The target is an N-acetyltransferase domain-containing protein from Flavobacteriaceae.

Target sequence: MNLINAETSDLEITYRIKRNSIKQYVEKIWGWNDSFQREIHKQKFIAHDIKLIEHNEKKIGFIVIKETDLEIYIENLLIEQNFQNLGIGKLVMEPIIKRAKTKKKQIRLQVFKINSKAQRFYVNLGFEKISDLENHIEMKKY

Starting nanobody, numbered sequentially along the chain: QVQLVESGGGLVQVGGSLRLSCVVSGSIFDLDFMGWYRQAPGKRREMVADIGIPGNTKYAGSVKGRFTISRDNAKKTSYLQMNNVKPEDTGVYYCRLASYGEYWGQGTQVTVSS

In silico complex, binder last:
């Protein structure tokens, strides 16, 4: 498993990963229109530090992290369904957790209320729920 | 550092109009659906208007035909045009940006007076 910087040529694969990972939740709450979602994805892609998750030479996920002096915010962590339950999420999160401990920063993230699998994943990594939002749960690890 | 700042609240006469603005600072990679919610004294927060996908804008029944939500993507701004306001429209109005994550403003007070 490797983390590699995304390049402009990765626009399509990152869109496919996002769609395959979150469409089921977004569609239930707000609806899904592929042309609309693709255009938003294109507009936002250029301005972000996206790391692709590579496993056996396949790009199977990505992570978007925003770090400040006070915290590490995991804005997105998406892994293709066929590659979930293989421990890849933990392998991605372990270096981030070590960095947070070394830098004495908390890690913050959000998960959909209806995504119980992701909630259990973060609880098992030591994250705690800190608030309920309208459609999401906010979680932190100290 | 995504922050949402509402403005344009205040005192408005029954039957009058008010336009609320919500400016988003910072950027997120996430899909961004914008919405306006309100909380009247002693009540829970409720949806007022929500921009979904094109053609799927939603309004609470109590404001349909009177309020209009819109957005200006270049300015990263959502607007809530409130027309023909009623006493029951009084409350704190919050903007919300959401999809994979969810972000809320601190709110702006709207008070409808006779």
């Amino acid at each position: 498993m490797n983390l590699i910087n995304a390049e402009t040529s990765d626009l399509e694969i990152t869109y496919r990963i996002k769609r395959n990972s979150i469409k089921q939740y977004v569609e239930k709450i707000w609806g899904w229109n592929d042309s609309f979602q693709r255009e938003i994805h294109k507009q936002k892609f250029i301005a972000h530090d996206i790391k692709l998750i590579e496993h056996n030479e396949k790009k199977i996920g990505f992570i978007v992290i925003k770090e400040t002096d006070l915290e590490i915010y995991i804005e997105n962590l998406l892994i293709e369904q066929n590659f979930q339950n293989l421990g890849i999420g933990k392998l991605v999160m372990e270096p981030i957790i070590k960095r947070a401990k070394t830098k004495k920063k908390q890690i913050r993230l959000q998960v959909f209320k209806i995504n119980s699998k992701a909630q259990r994943f973060y609880v098992n990594l030591g994250f705690e729920k800190i608030s309920d939002l309208e459609n999401h749960i906010e979680m932190k690890k100290y | 550092q995504v922050q949402l700042v509402e403005s344009g609240g205040g005192l408005v006469q029954v039957g009058g109009s008010l336009r609320l603005s919500c400016v988003v600072s910072g950027s997120i990679f996430d899909l961004d659906f914008m919405g306006w919610y309100r909380q009247a004294p002693g009540k829970r927060r409720e949806m007022v208007a929500d921009i979904g996908i094109p053609g799927n804008t939603k309004y609470a029944g109590s404001v349909k035909g009177r309020f209009t939500i819109s957005r200006d993507n270049a300015k990263k701004t959502s607007y809530l045009q409130m027309n023909n306001v009623k006493p029951e429209d009084t409350g704190v109005y919050y903007c919300r940006l959401a999809s994979y994550g969810e972000y809320w403003g601190q709110g702006t007070q709207v008070t409808v007076s006779s």

Every structure and every effect on binding described here comes from computation, not experiment.

What is D32N/Y103F predicted to do to target engagement? Binder D32, in CDR1, forms a salt bridge with target K44, and Y103, in CDR3, hydrogen-bonds to target Y73.

Prediction: Much weaker engagement, with no reliable pose. One mutation removes a charge and the other a hydroxyl, so either lost interaction could be responsible.

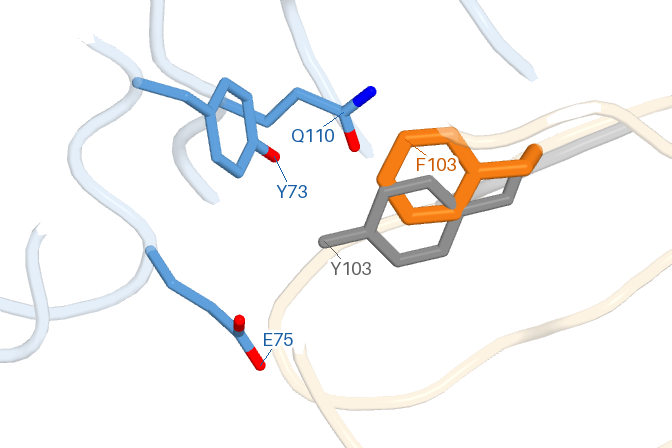
Y103F near target Y73, E75 and Q110, with the old side chain gray, the new one orange and target residues blue. Dashes in these pictures mark polar contacts in a single prediction; only those that persist from model to model count as bonds in the text.

Is the F29L/S99V variant predicted to bind more tightly than the incumbent, the best design so far? Binder F29 nestles among target residues including K44, F45, H48 and V64, while the S99 backbone hydrogen-bonds to target H136.

Prediction: No, far more weakly, and its placement is uncertain. Branched valine may crowd CDR3, but its effect cannot be separated from leucine's.

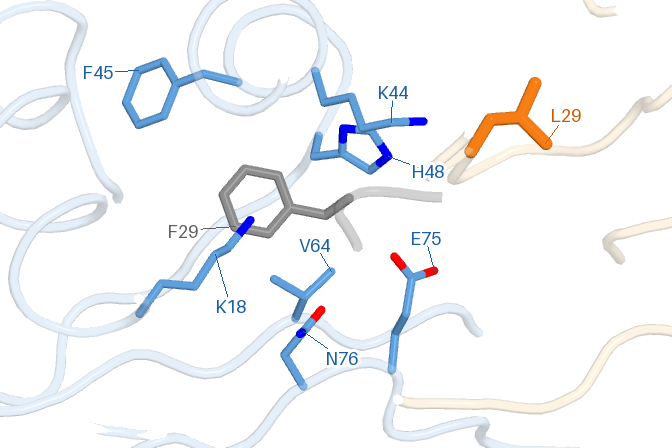
F29L overlaid on the parent pose, near target K44, F45, H48 and V64.

Is F33T/S99F positive, negative or null for computed affinity? Binder F33 rests against target V26 and W30, and S99 makes its backbone bond to target H136.

Prediction: Strongly negative, without a dependable pose. Threonine may cover the hydrophobic patch poorly, or phenylalanine may be too bulky at 99.

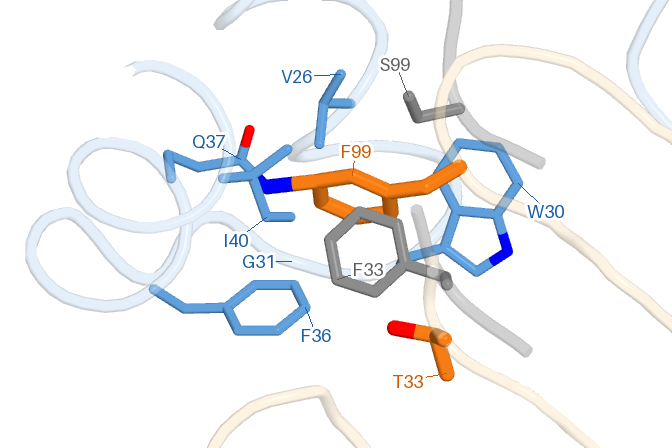
S99F and F33T, with target V26, W30, F36 and Q37.

Is N56S/E102S bad news for modelled binding? Binder N56, in CDR2, hydrogen-bonds to the backbone of target W30. E102 lies along target L133, E134 and H136, hydrogen-bonding to Q110 and the E134–H136 stretch.

Prediction: Yes, very bad; the model finds no convincing complex. Serine is probably too short to reproduce glutamate's network, though the change at 56 may also matter.

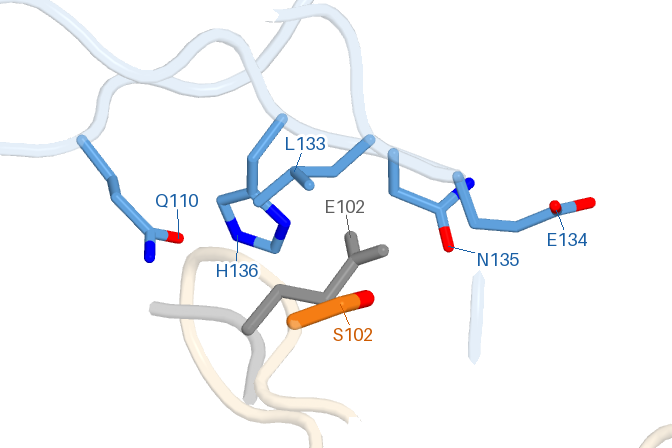
E102S overlaid on the parent pose, near target Q110 and L133–H136.

Does P54G/S99T improve predicted affinity? Binder P54 leans on target F36, and S99 bonds through its backbone to target H136.

Prediction: No, affinity probably drops. Threonine keeps the backbone bond, but glycine only grazes F36 and may loosen CDR2. Elsewhere, binder S27 and I28 lose backbone bonds to the target, and F29 trades target H41 for N76.

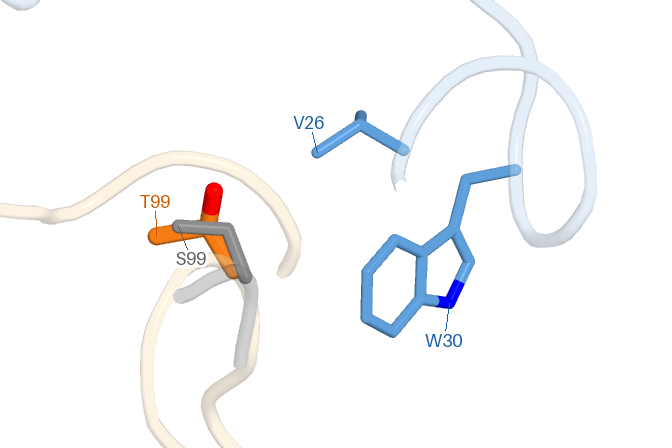
S99T, with target V26 and W30.

How is F33Y/A98V/Y100D/G101T expected to affect engagement? Binder F33 contacts target V26 and W30, and A98 also meets W30. Y100 packs against target I22, E75, N76 and L78 and bonds to L77 and H136, while G101 skims Q110 and H136.

Prediction: Stronger engagement, making this the incumbent. The pose shifts. Y33 contacts target W30 and F36 and hydrogen-bonds to Q37, and V98 stays on W30. D100 forms a salt bridge with target K18, though close to the like-charged E75. T101 hydrogen-bonds to target Y73, and binder R96 to target N135. These polar contacts plausibly outweigh the loss of the S27 and I28 backbone bonds, but no single mutation can claim the gain.

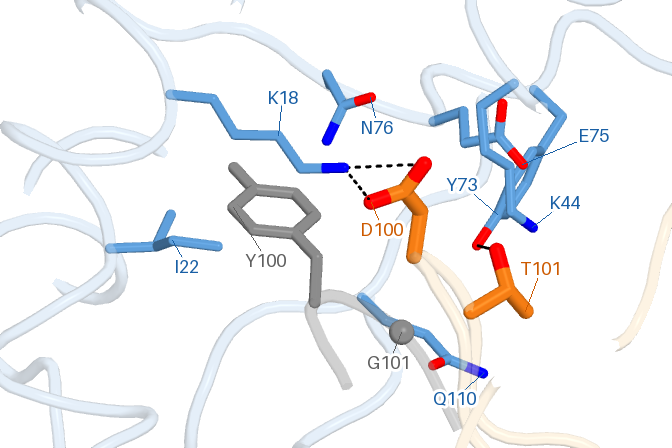
Y100D and G101T, with target K18, K44, Y73, E75 and N76.

Is the D30G/G52M variant predicted to bind more tightly than the incumbent? Neither binder D30, in CDR1, nor G52, in CDR2, has a consistent target contact.

Prediction: Yes, and both mutations are carried forward. M52 reaches target W30, and binder I53 gains contact with target G31. Extra hydrophobic cover on the tryptophan may help. G30 still has no steady partner, so contacts reveal nothing about its contribution.

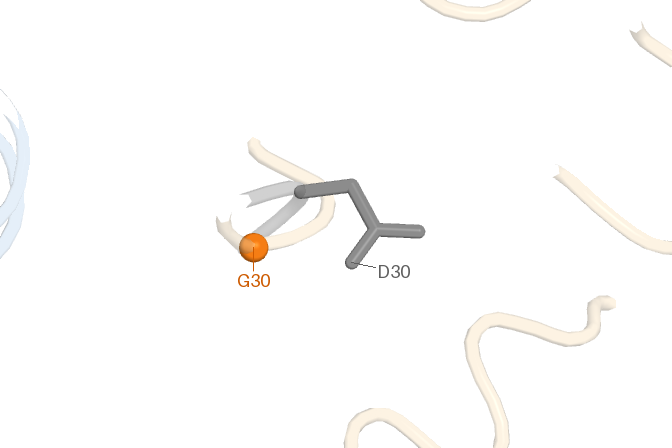
D30G, with no target residue near enough to draw.

How would you rate D100I/E102G for computed affinity? Binder D100 now forms salt bridges with target K18 and K44 and hydrogen-bonds to N76, beside E75. E102 holds target Q110 and L133–H136.

Prediction: Strongly negative, with no trustworthy pose. Isoleucine cannot pair with the lysines and glycine has no side chain to bond with, so both positions probably lose polar anchoring.

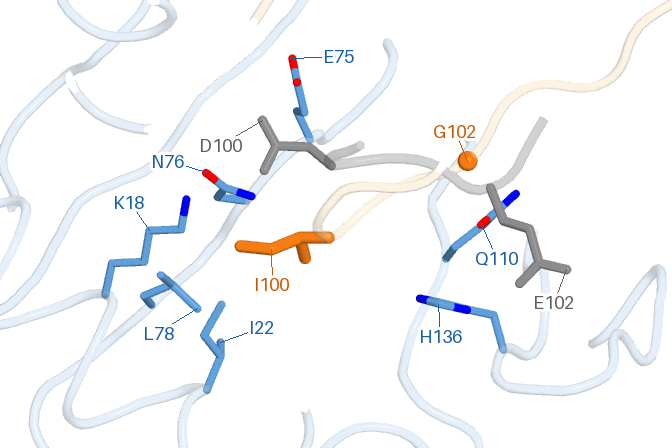
D100I and E102G, with target K18, E75, N76, Q110 and H136.

Does Y33Q/P54R spell trouble for modelled binding? Binder Y33 contacts target W30 and F36 and hydrogen-bonds to Q37, while P54 also touches F36.

Prediction: Yes, serious trouble, and the binder's position is unresolved. Both mutations replace rings with flexible polar chains, which may suit this aromatic surface poorly.

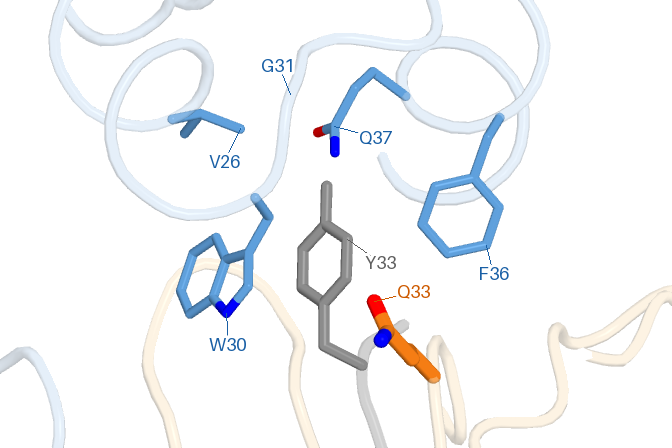
Y33Q, with target W30, F36 and Q37.

Is predicted affinity improved by M52Y/E102S? Binder M52 lies against target W30, and E102 makes its network around target H136.

Prediction: No, it falls sharply, and no credible pose emerges. E102S has now fared badly with different partners, which casts suspicion on it, although a rigid tyrosine might also fit badly at 52.

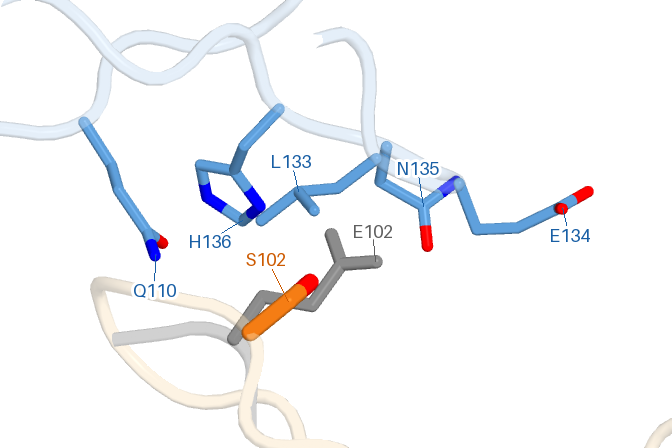
E102S overlaid on the parent pose, beside target Q110, E134, N135 and H136.

What follows for modelled engagement from F29M/Y33I/M52I/V98S? Binder F29 now packs only on target K44. Y33, M52 and V98 surround target W30, with Y33 also reaching F36 and Q37.

Prediction: Much weaker engagement. I33, I52 and S98 all still touch W30, and I52 adds F36, but M29 finds no steady partner. The Q37 hydrogen bond disappears, as does the salt bridge from binder D32 to target K44. Touching W30 apparently does not make up for those polar losses.

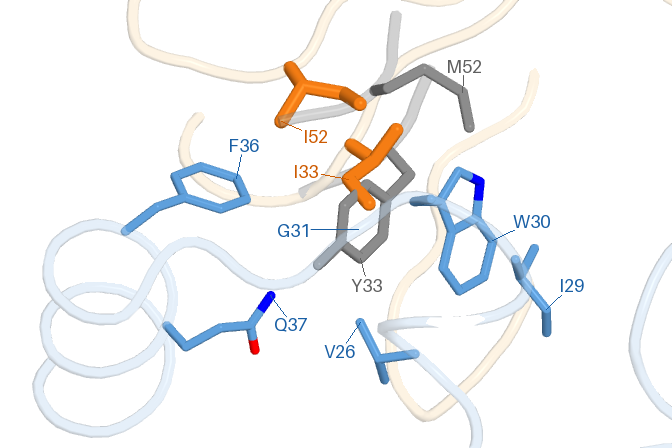
Y33I and M52I, with target V26, W30, F36 and Q37.

Is the F29A/D100N variant expected to hold the target more tightly than the incumbent? Binder F29 rests on target K44. D100 pairs with target K18 and K44, bonds to N76 and sits close to E75.

Prediction: Yes, and it becomes the incumbent. A29 only brushes the target around K44 and H48, so the large ring seems dispensable by this stage. N100 hydrogen-bonds to K44 and packs against K44 and E75. Relief of the repulsion from E75 may more than repay the lost salt bridges, though neither mutation is tested alone.

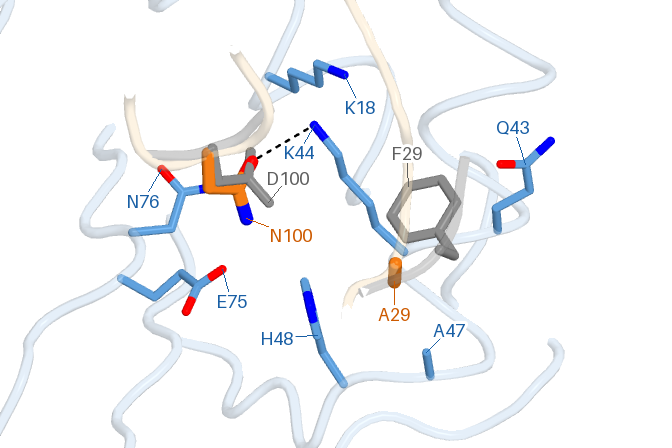
D100N and F29A, with target K18, K44, H48, E75 and N76.

Is G30S/Y33S a gain, a loss or neutral for computed affinity? Binder G30 lightly touches target I40, Q43 and K44, while Y33 packs on target W30 and bonds to Q37.

Prediction: A loss. S30 packs against I40, Q43 and K44, binder D32 gains contact with I40, and S33 touches and hydrogen-bonds to W30. Despite these additions, losing the aromatic ring and its Q37 bond may cost more.

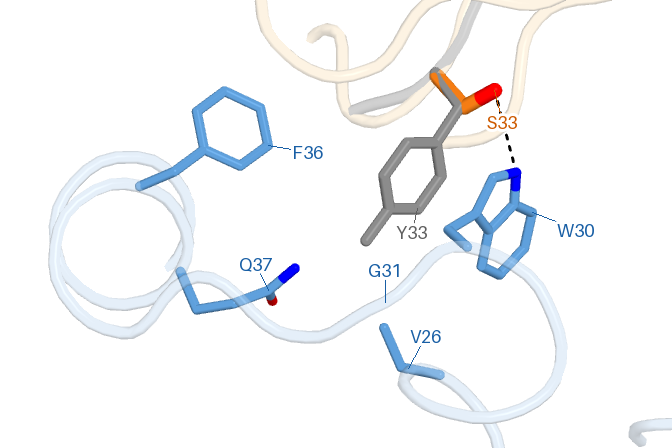
Y33S, with target V26, W30, F36 and Q37.

Is G30D/Y33W/R96Y/E102P bad news for predicted binding? Binder G30 grazes target I40, Q43 and K44, and Y33 engages target W30 and Q37. R96 hydrogen-bonds to target N135, and E102 bonds to target Q110 and E134–H136.

Prediction: Yes, very bad, with no reliable pose to inspect. Proline lacks both glutamate's carboxylate and a backbone NH, making it a likely culprit, but the other mutations could share the blame.

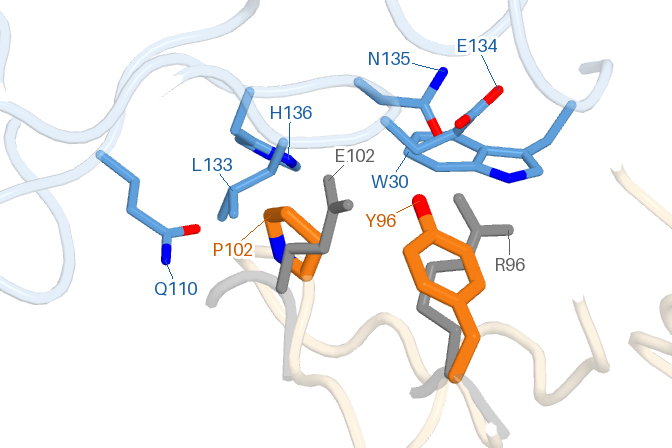
E102P and R96Y overlaid on the parent pose, with target W30, Q110 and L133–H136.

Is G30E/Y33F expected to raise affinity? Binder G30 sits lightly against target I40, Q43 and K44, and Y33 rests on target W30 with a hydrogen bond to Q37.

Prediction: No, affinity drops steeply. E30 packs on I40 and K44 and hydrogen-bonds to target H48, but brings negative charge near target E75. F33 contacts V26 and W30 yet cannot bond to Q37. Repulsion, the missing hydroxyl or both could explain the decline.

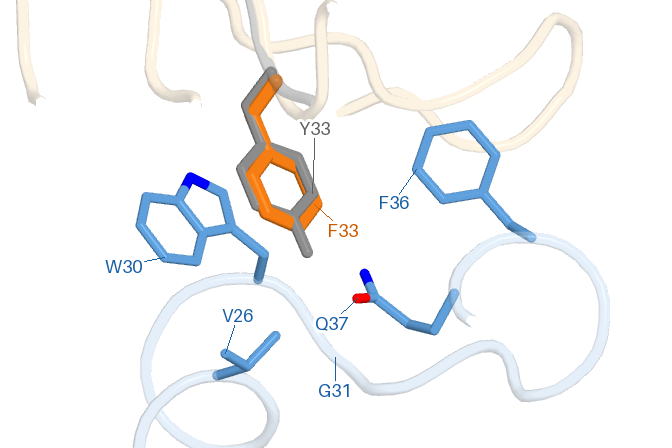
Y33F, with target V26, W30, F36 and Q37.

The best design overall carries F29A/D30G/F33Y/G52M/A98V/Y100N/G101T. It has a confidently modelled interface and is predicted to bind far better than the starting nanobody.

Final sequence: QVQLVESGGGLVQVGGSLRLSCVVSGSIAGLDYMGWYRQAPGKRREMVADIMIPGNTKYAGSVKGRFTISRDNAKKTSYLQMNNVKPEDTGVYYCRLVSNTEYWGQGTQVTVSS

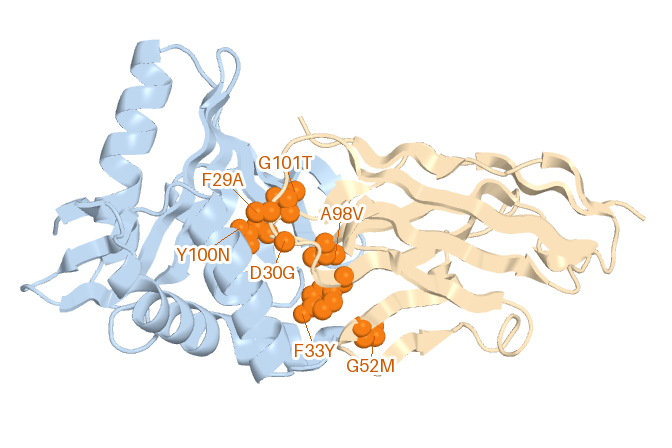
The final complex, with the target pale blue, the binder pale orange and side chains that differ from the start as orange spheres.

The predictions favor hydrophobic cover on the target's helical W30 and F36, supplied by binder Y33, V98 and I53. Tyrosine seems to suit position 33 because it also bonds to target Q37. Methionine at 52 arrives in an improved variant, although its W30 contact is not a steady feature of the final model.

Around that patch, the predictions favor polar partners: binder D32 for target K44, neutral N100 between K44 and E75, T101 for Y73, and R96 for N135. Glutamate at 102 appears central, holding target Q110 and L133–H136, while framework Y37 and W104 rest on target E134. Small residues suffice at 29 and 30.

The changes to avoid are replacing E102 or Y33, removing the charge at 32, changing S99 or P54, and placing an acid near target E75. Each caution is an inference, since every variant combines mutations.